Client: My target is a PadR family transcriptional regulator from Acidobacteriota: MTSLPDTVTREILLSFWKVHILHHAEERVIYGQWIANELRRHGYNISPGTLYPLLKRMELNGWLKCSQSPRAGAHARKEYRLTKEGARILTLIRAQVEQLYREVVEEVRDYRRRASPTR

My starting design is a 94-residue minibinder: SLSREEKIEIAKRIIRKRAEFLEKEAKENGVDFKFDDDQEKFFSKAIEAGADDPSSLASFDFSSFIAGSSPSSQLTLGLLLSGVVLVLQFFSDD

Computed backbone of the complex, before any changes:
């Protein structure tokens, strides 16, 4: 969206990054580097300086629970899993995405087809 | 074809309908979210400005506006903002 202000684009990206993190945390325990690579696969280039504070904030919000990996030594890494509160948020977000699709794509398209914009 | 006023009214209707749905779903799932009059006014003004020119959204400080809301509301409002952008983009798309 080349015509959008950077601040608006960043707010949208932050929201979608949170959604993807919650989604993957439902399926598995996640790590910082793993989720960075996963987001990159979906076309999102998130820096470590943005990602790690975001994960911390999601932990503080109570959506993720952090633990140390079972790896030995100085290279132990933080692992994150979905909490019950995180699962509740994810359920709401899924409903939002479904409704957004219906209303933006289907309703606006149907409105154009009928040639009566007052409906 | 759709006039500017018609596009704005469609976008406002979609956002209001989305917000009502989200309040219901949030209540049913125990998630804190409310879409009050101040939020409705903010999004309405953003839709009006963005319908003229999406770059006009730069005058709206979304981060500061939502920062006073709970974390669940901040995420929900951020996704609602993406809805505004999608609607405006849809009307601009060839």
């Amino acid at each position: 969206m080349t015509s959008l202000p950077d601040t608006v684009t960043r707010e949208i990206l932050l929201s979608f990054w949170k959604v993807h993190i919650l989604h993957h945390a439902e399926e598995r325990v996640i790590y910082g580097q793993w989720i960075a690579n996963e987001l990159r696969r979906h076309g999102y280039n998130i820096s470590p300086g943005t990602l790690y504070p975001l994960l911390k904030r999601m932990e503080l919000n109570g959506w993720l629970k952090c633990s140390q990996s079972p790896r030995a030594g100085a290279h132990a890494r933080k692992e994150y899993r979905l909490t019950k509160e995180g699962a509740r948020i994810l359920t709401l977000i899924r409903a939002q995405v479904e409704q957004l699709y219906r209303e933006v794509v289907e309703e606006v398209r149907d409105y154009r087809r009928r040639a009566s914009p007052t409906r | 074809s759709l006039s500017r006023e018609e596009k704005i009214e469609i976008a406002k209707r979609i956002i209001r309908k989305r917000a009502e749905f989200l309040e219901k779903e949030a209540k049913e799932n125990g998630v804190d979210f409310k879409f009050d009059d101040d939020q409705e006014k903010f999004f309405s003004k953003a839709i009006e400005a963005g319908a003229d020119d999406p770059s006009s959204l730069a005058s709206f400080d979304f981060s500061s506006f939502i920062a006073g809301s709970s974390p669940s509301s901040q995420l929900t409002l951020g996704l609602l903002l993406s809805g505004v952008v999608l609607v405006l983009q849809f009307f601009s798309d060839d």

Where do they meet?

Consultant: Binder helix 5 lies on a largely hydrophobic surface that includes target Ile12, Phe16, Trp63 and Ile93. Binder helix 1 follows the target helix bearing Leu92, Gln96, Glu103 and Glu107. All structures and binding effects here are computed predictions, not laboratory measurements.

Client: Binder Ile66, in helix 4, grazes target Glu11. Does p.Ile66Lys reduce affinity?

Consultant: Yes, predicted affinity decreases, so the start remains the working design. The lysine forms a salt bridge with target Glu11, but binder Ser63 loses its hydrogen bond to that residue and some packing disappears elsewhere, perhaps outweighing the gain.

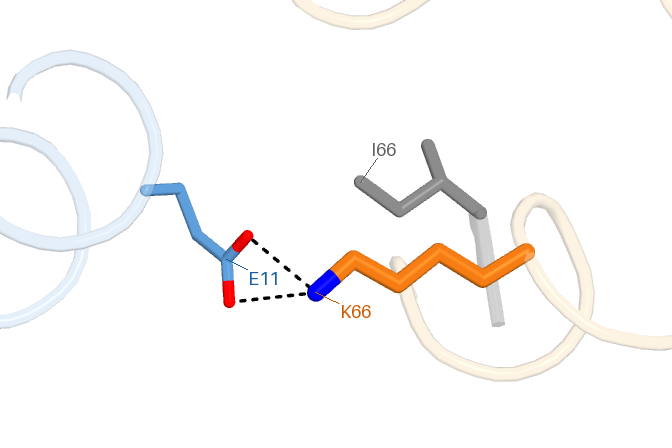
Binder p.Ile66Lys beside target Glu11, with the old side chain gray, the new one orange and target residues blue. The close-ups each come from a single predicted structure, whose polar contacts are dashed; only those that persist from model to model count as bonds in the text.

Client: Binder Ala26, in helix 1, rests on target Leu92. Does p.Ala26Met enhance binding?

Consultant: No, modelled binding is about the same, and the change is dropped. Methionine reaches target Ile93 instead, while other helix 1 contacts rearrange in what may be an even trade.

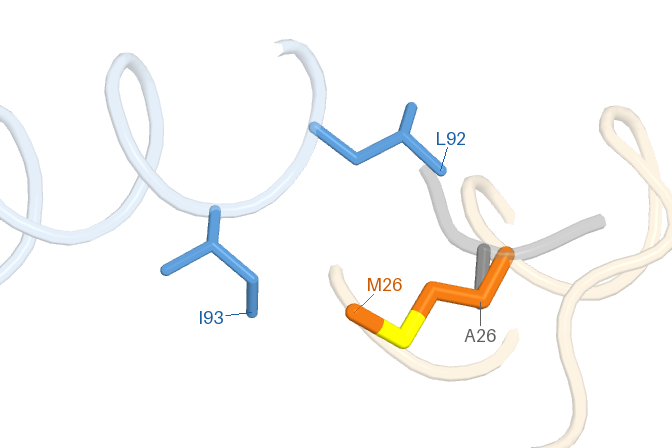
Binder p.Ala26Met with target Leu92 and Ile93.

Client: Binder Thr76, in helix 5, has a backbone hydrogen bond with target Gln96. How would p.Thr76Ile change engagement?

Consultant: It strengthens predicted engagement, giving a new working design. Isoleucine only brushes target Leu92, Ile93 and Gln96, and the hydrogen bond goes. A nonpolar side chain may suit these surroundings, though the contacts don't explain the gain.

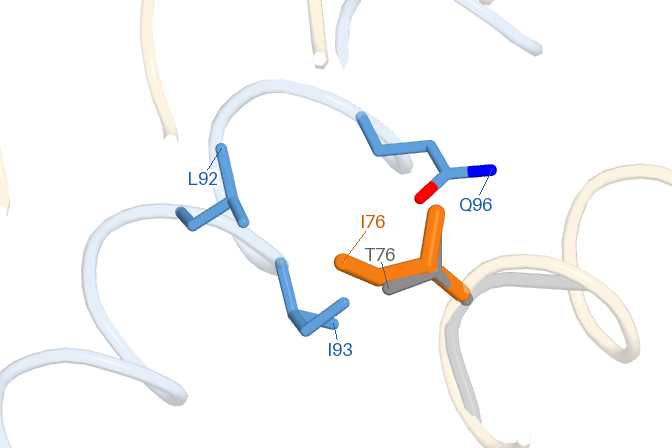
Binder p.Thr76Ile with target Leu92, Ile93 and Gln96.

Client: Binder Leu80, also in helix 5, just reaches target Gln96. Is binding lower or higher after p.Leu80Ile?

Consultant: Lower in the prediction, so leucine stays. Isoleucine makes the same faint contact, leaving no visible cause at the interface.

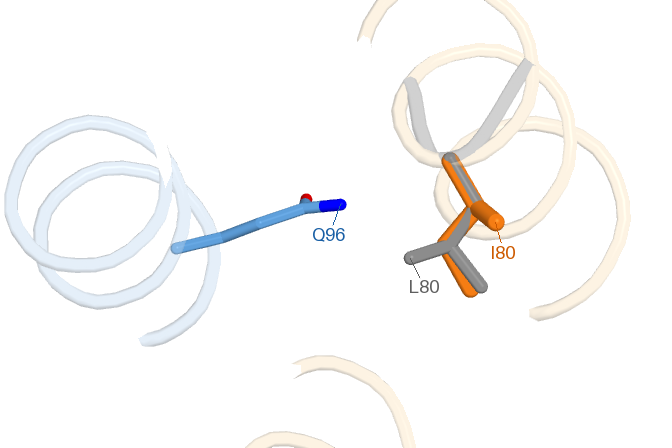
Binder p.Leu80Ile beside target Gln96.

Client: Binder Arg18, in helix 1, lies against target Gln99 and Leu100. Does p.Arg18Gln reduce affinity?

Consultant: No, predicted affinity rises greatly, and the change joins the working design. Glutamine keeps the contact with target Leu100 and hydrogen-bonds to target Glu103, while the backbone bond between binder position 76 and target Gln96 returns. The shorter polar side chain may let both helices sit better.

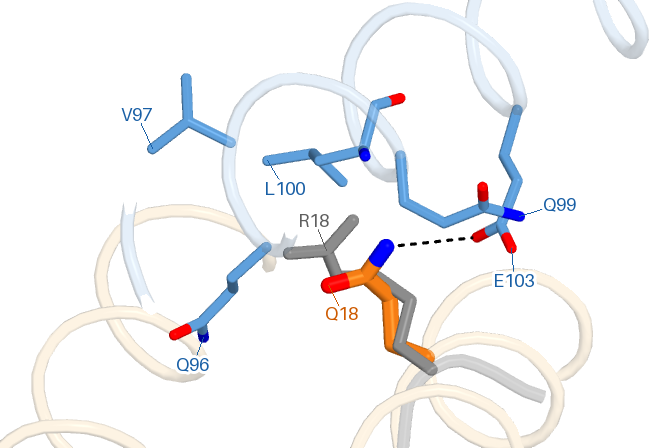
Binder p.Arg18Gln with target Gln96, Gln99, Leu100 and Glu103.

Client: Binder Leu75, in helix 5, nestles among target Ser15, Lys18, Trp63 and Ile93. Does p.Leu75Asp enhance binding?

Consultant: No, it sharply reduces modelled binding and is discarded. Aspartate forms a salt bridge with target Lys18 and still meets target Trp63, but loses target Ser15 and Ile93. The ion pair probably cannot repay the cost of putting a charge in a greasy pocket.

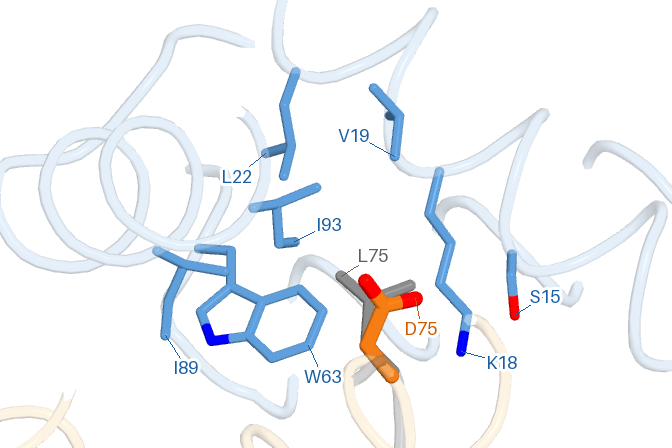
Binder p.Leu75Asp among target Ser15, Lys18, Trp63 and Ile93.

Client: Around that same leucine, binder Glu25 grazes target Leu92 and binder Leu81 grazes target Val8 and Glu11; farther along, binder Phe90 covers target Val104 and Val108. How would p.Glu25Asp, p.Leu75Met, p.Leu81Met and p.Phe90Leu together change engagement?

Consultant: They greatly weaken predicted engagement, and none is kept. Binder Asp25 remains marginal, Met75 trades target Ser15 for Val19, binder Met81 has no stable contact, and binder Leu90 only skims target Val104. Lost aromatic packing may contribute, but the effects are mixed together.

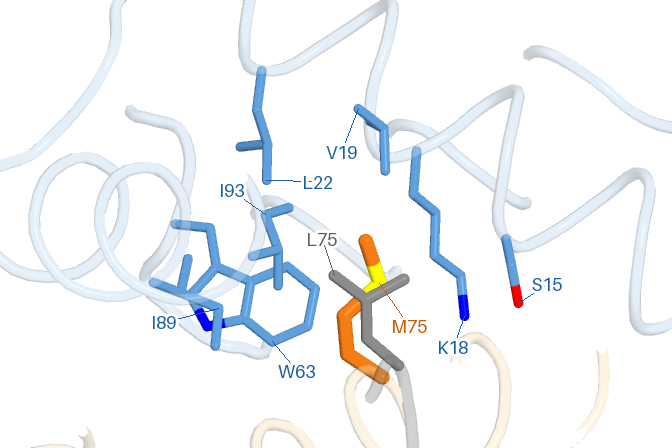
Binder p.Leu75Met among target Ser15, Lys18, Val19, Trp63 and Ile93.

Client: Binder Val31, in a loop, contacts target Arg88, Ile89 and Leu92. Is binding lower or higher after p.Val31Ile?

Consultant: Neither; it is predicted to be essentially the same, so valine stays. Isoleucine meets the same residues, suggesting that its extra carbon adds little.

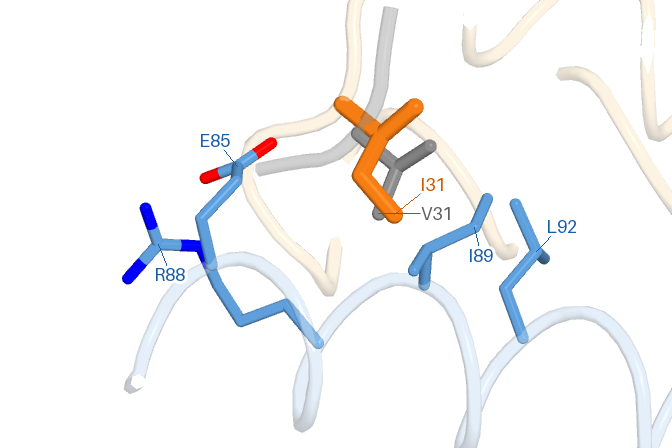
Binder p.Val31Ile with target Arg88, Ile89 and Leu92.

Client: Binder Asn29 lightly touches target Arg88 and Thr91, binder Ser63 skims target Glu11, and binder Ser72 skims target Trp63 and Ile89. Binder Ser82 sits against target Ile12 and Phe16. Do p.Asn29Gln, p.Ser63Ala, p.Ser72Ala and p.Ser82Ala reduce affinity?

Consultant: No, computed affinity increases, and all four enter the working design. The glutamine gains a backbone hydrogen bond with target Arg88 and leans on target Thr91. The alanines keep the serines' contacts. Alanine favors helices and may better match the hydrophobic patch facing binder position 82, but no single change can take the credit.

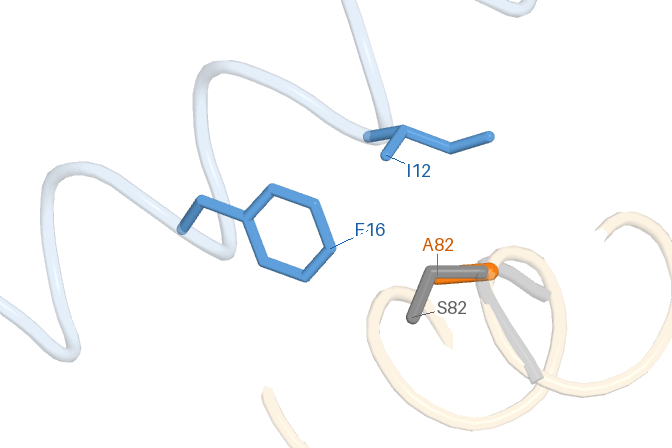
Binder p.Ser82Ala with target Ile12 and Phe16.

Client: Binder Phe91, late in helix 5, rests on target Glu107 and Val108. Does p.Phe91Glu enhance binding?

Consultant: No, predicted binding is essentially unaltered, and phenylalanine stays. Glutamate makes no lasting target contact, so the ring's packing appears dispensable.

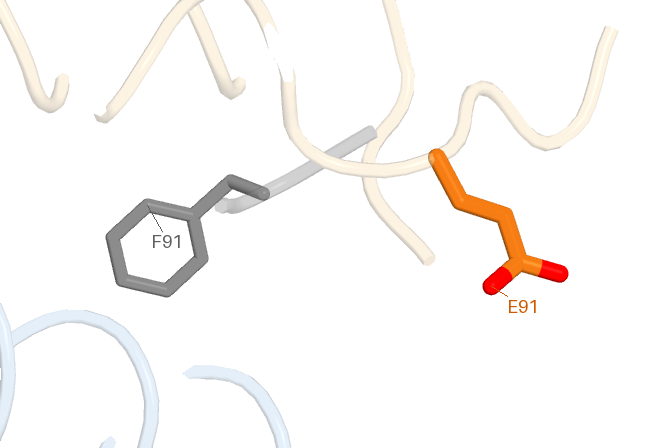
Binder p.Phe91Glu, with the old binder laid onto the new pose and no target residue near enough to draw.

Client: Binder Phe21, in helix 1, lies over target Ala95 and Gln99. How would p.Phe21Tyr change engagement?

Consultant: It leaves modelled engagement about level and isn't adopted. Tyrosine covers the same residues, and its hydroxyl apparently offers no advantage.

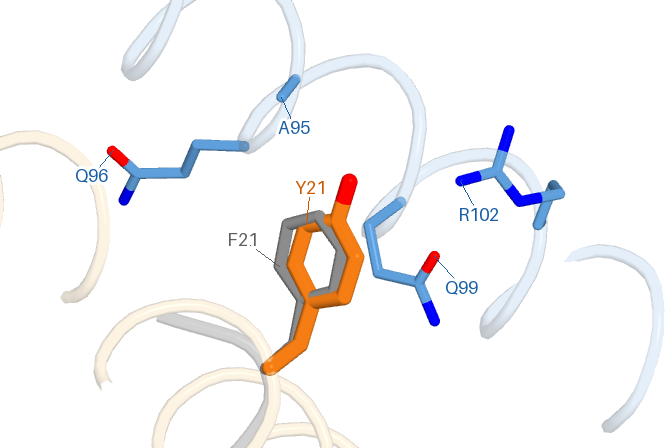
Binder p.Phe21Tyr with target Ala95, Gln96, Gln99 and Arg102.

Client: Binder Arg13 forms a salt bridge with target Glu107, close to the like-charged target Arg114. Binder Leu57 meets target Pro5, binder Pro71 meets target Asn61 and Trp63, and binder Ala72 grazes target Trp63 and Ile89. Is binding lower or higher after p.Arg13His, p.Leu57Ala, p.Pro71Leu and p.Ala72Gly?

Consultant: Lower, as predicted for the group, so the working design stands. Histidine loses the salt bridge, alanine lets go of target Pro5, leucine adds target Met58, and glycine stays marginal. The losses, or glycine's flexibility in a helix, may outweigh the added packing.

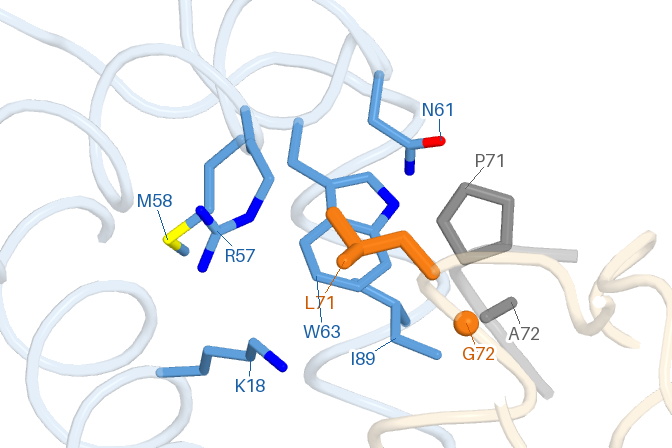
Binder p.Pro71Leu and p.Ala72Gly with target Met58, Asn61, Trp63 and Ile89.

Client: Binder Leu75 still sits among target Ser15, Lys18, Trp63 and Ile93. Does p.Leu75Met alone reduce affinity?

Consultant: Yes, expected affinity decreases, and leucine stays. Methionine gains target Val19 but, like aspartate, loses target Ser15. The pocket seems to prefer leucine's branched shape as well as its hydrophobicity.

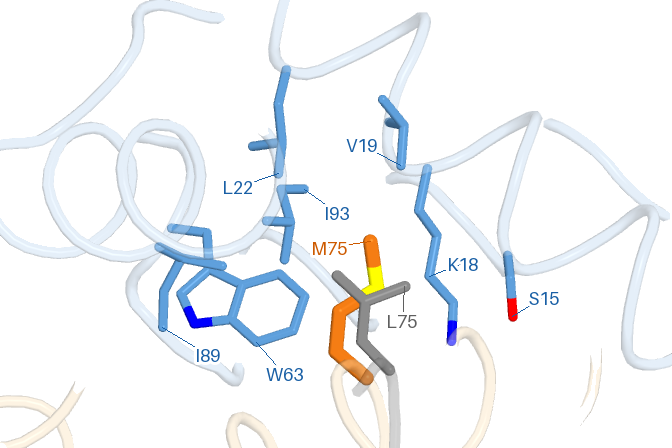
Binder p.Leu75Met with target Ser15, Lys18, Val19, Trp63 and Ile93.

Client: Binder Leu2, Lys17 and Leu57 contact target Tyr111, Glu103 and Pro5, respectively. Binder Ile76 touches target Leu92 and has its backbone bond to target Gln96. Do p.Leu2Met, p.Lys17Asn, p.Leu57Met and p.Ile76Tyr enhance binding?

Consultant: No, they reduce predicted binding and are set aside. Binder Met2 adds a backbone hydrogen bond to target Tyr111, and the new tyrosine reaches target Ile93. However, binder Asn17 and Met57 hardly reach their former partners. Removing a positive charge beside target Glu103 may matter, though this design doesn't isolate it.

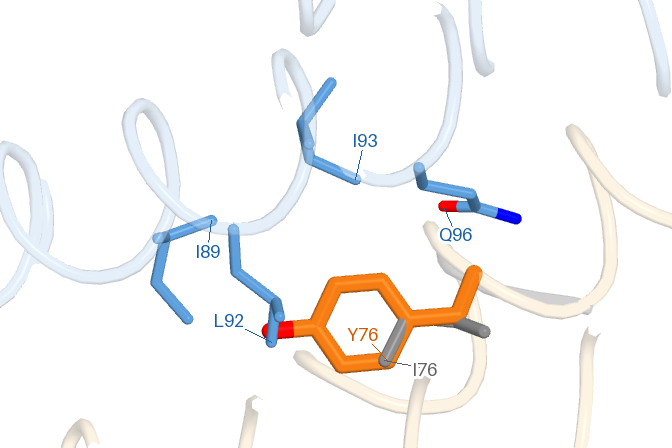
Binder p.Ile76Tyr with target Ile89, Leu92, Ile93 and Gln96.

Client: Binder Ala72, early in helix 5, brushes target Trp63 and Ile89. How would p.Ala72Val change engagement?

Consultant: Computed engagement is about the same, so alanine remains. Valine settles against target Ile89, but binder Ile76 loses target Leu92, among other shifts that may cancel out.

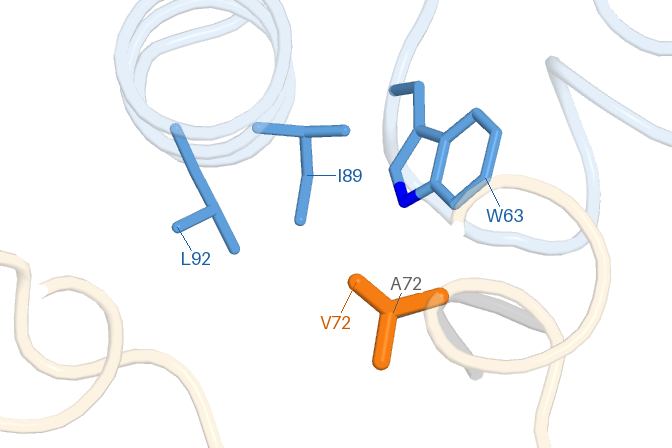
Binder p.Ala72Val with target Trp63, Ile89 and Leu92.

Client: Binder Leu22 contacts target Gln96, binder Val31 contacts target Ile89 and Leu92, and binder Val85 contacts target Leu4 and Ile12. Binder Gln89 grazes target Thr2. Is binding lower or higher after p.Leu22Phe, p.Val31Gln, p.Val85Ile and p.Gln89Glu?

Consultant: Far lower in the prediction, and none is retained. Phenylalanine shifts to target Leu92, while the new glutamine leaves that residue and hydrogen-bonds to target Glu85. The isoleucine and glutamate both reach target Met1. Disturbed packing around target Leu92 is a possible cause, but the contacts don't clearly explain so large a drop.

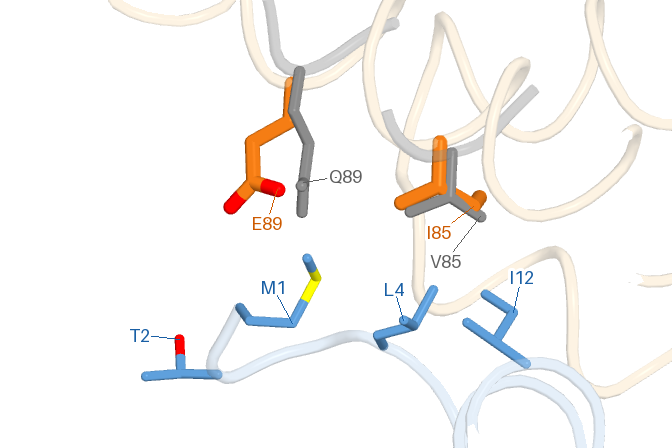
Binder p.Val85Ile and p.Gln89Glu with target Met1, Thr2, Leu4 and Ile12.

Client: Binder Leu80 still just reaches target Gln96. Does p.Leu80Ile reduce affinity in the present working design?

Consultant: No, predicted affinity seems steady, and leucine stays. The contact is again faint. Since the same change hurts in the earlier design, its effect may depend on the surrounding sequence or reflect uncertainty in the predictions.

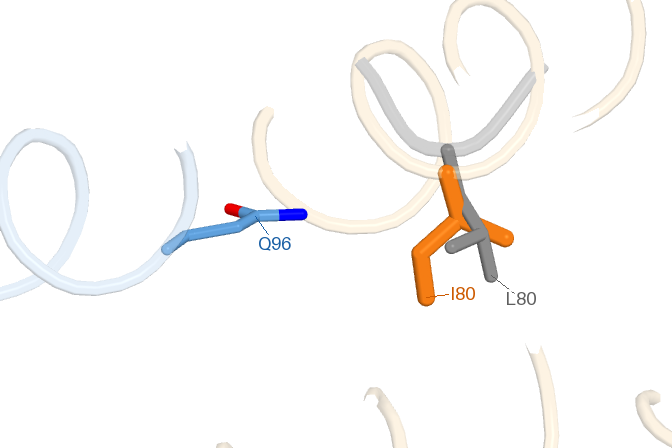
Binder p.Leu80Ile next to target Gln96.

Client: Which design comes out best overall?

Consultant: The one carrying p.Arg18Gln, p.Asn29Gln, p.Ser63Ala, p.Ser72Ala, p.Thr76Ile and p.Ser82Ala. It is predicted to bind far better than the start, with a confidently modelled interface.

Its sequence is: SLSREEKIEIAKRIIRKQAEFLEKEAKEQGVDFKFDDDQEKFFSKAIEAGADDPSSLASFDFASFIAGSSPASQLILGLLLAGVVLVLQFFSDD

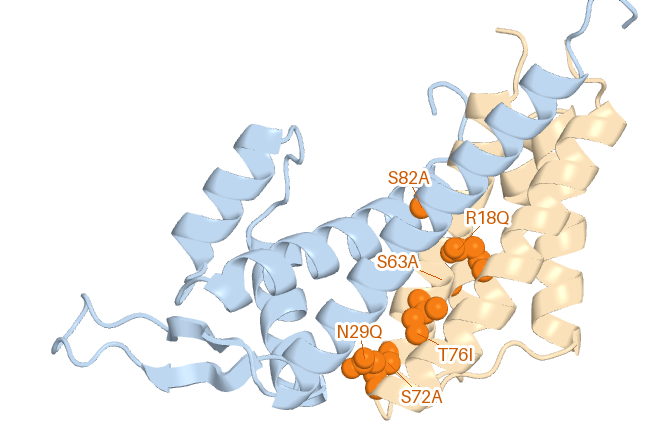
The whole final complex, with the target pale blue, the binder pale orange and side chains that differ from the start as orange spheres.

Client: What does this target want from a binder?

Consultant: The predictions favor a hydrophobic face on helix 5. Binder Leu75 fills the pocket beside target Trp63, binder Leu79 lies against target Phe16, Val19 and Ile93, and isoleucine does better than threonine at binder position 76. Binder Ala82 and Val85 cover target Ile12, and binder Phe90 covers target Val104 and Val108, although these three positions vary only in combinations.

On helix 1, they favor glutamine over arginine at binder position 18, hydrogen-bonding to target Glu103. The best design also keeps positive binder Arg13 and Lys17 facing target Glu107 and Glu103, an aromatic ring at binder position 21, and binder Gln29 beside target Arg88.

They disfavor aspartate or methionine at binder position 75 and lysine at binder position 66, while extra bulk at binder positions 26, 31 and 72 brings no predicted gain. Avoid giving up well-fitted hydrophobic packing just to make a salt bridge.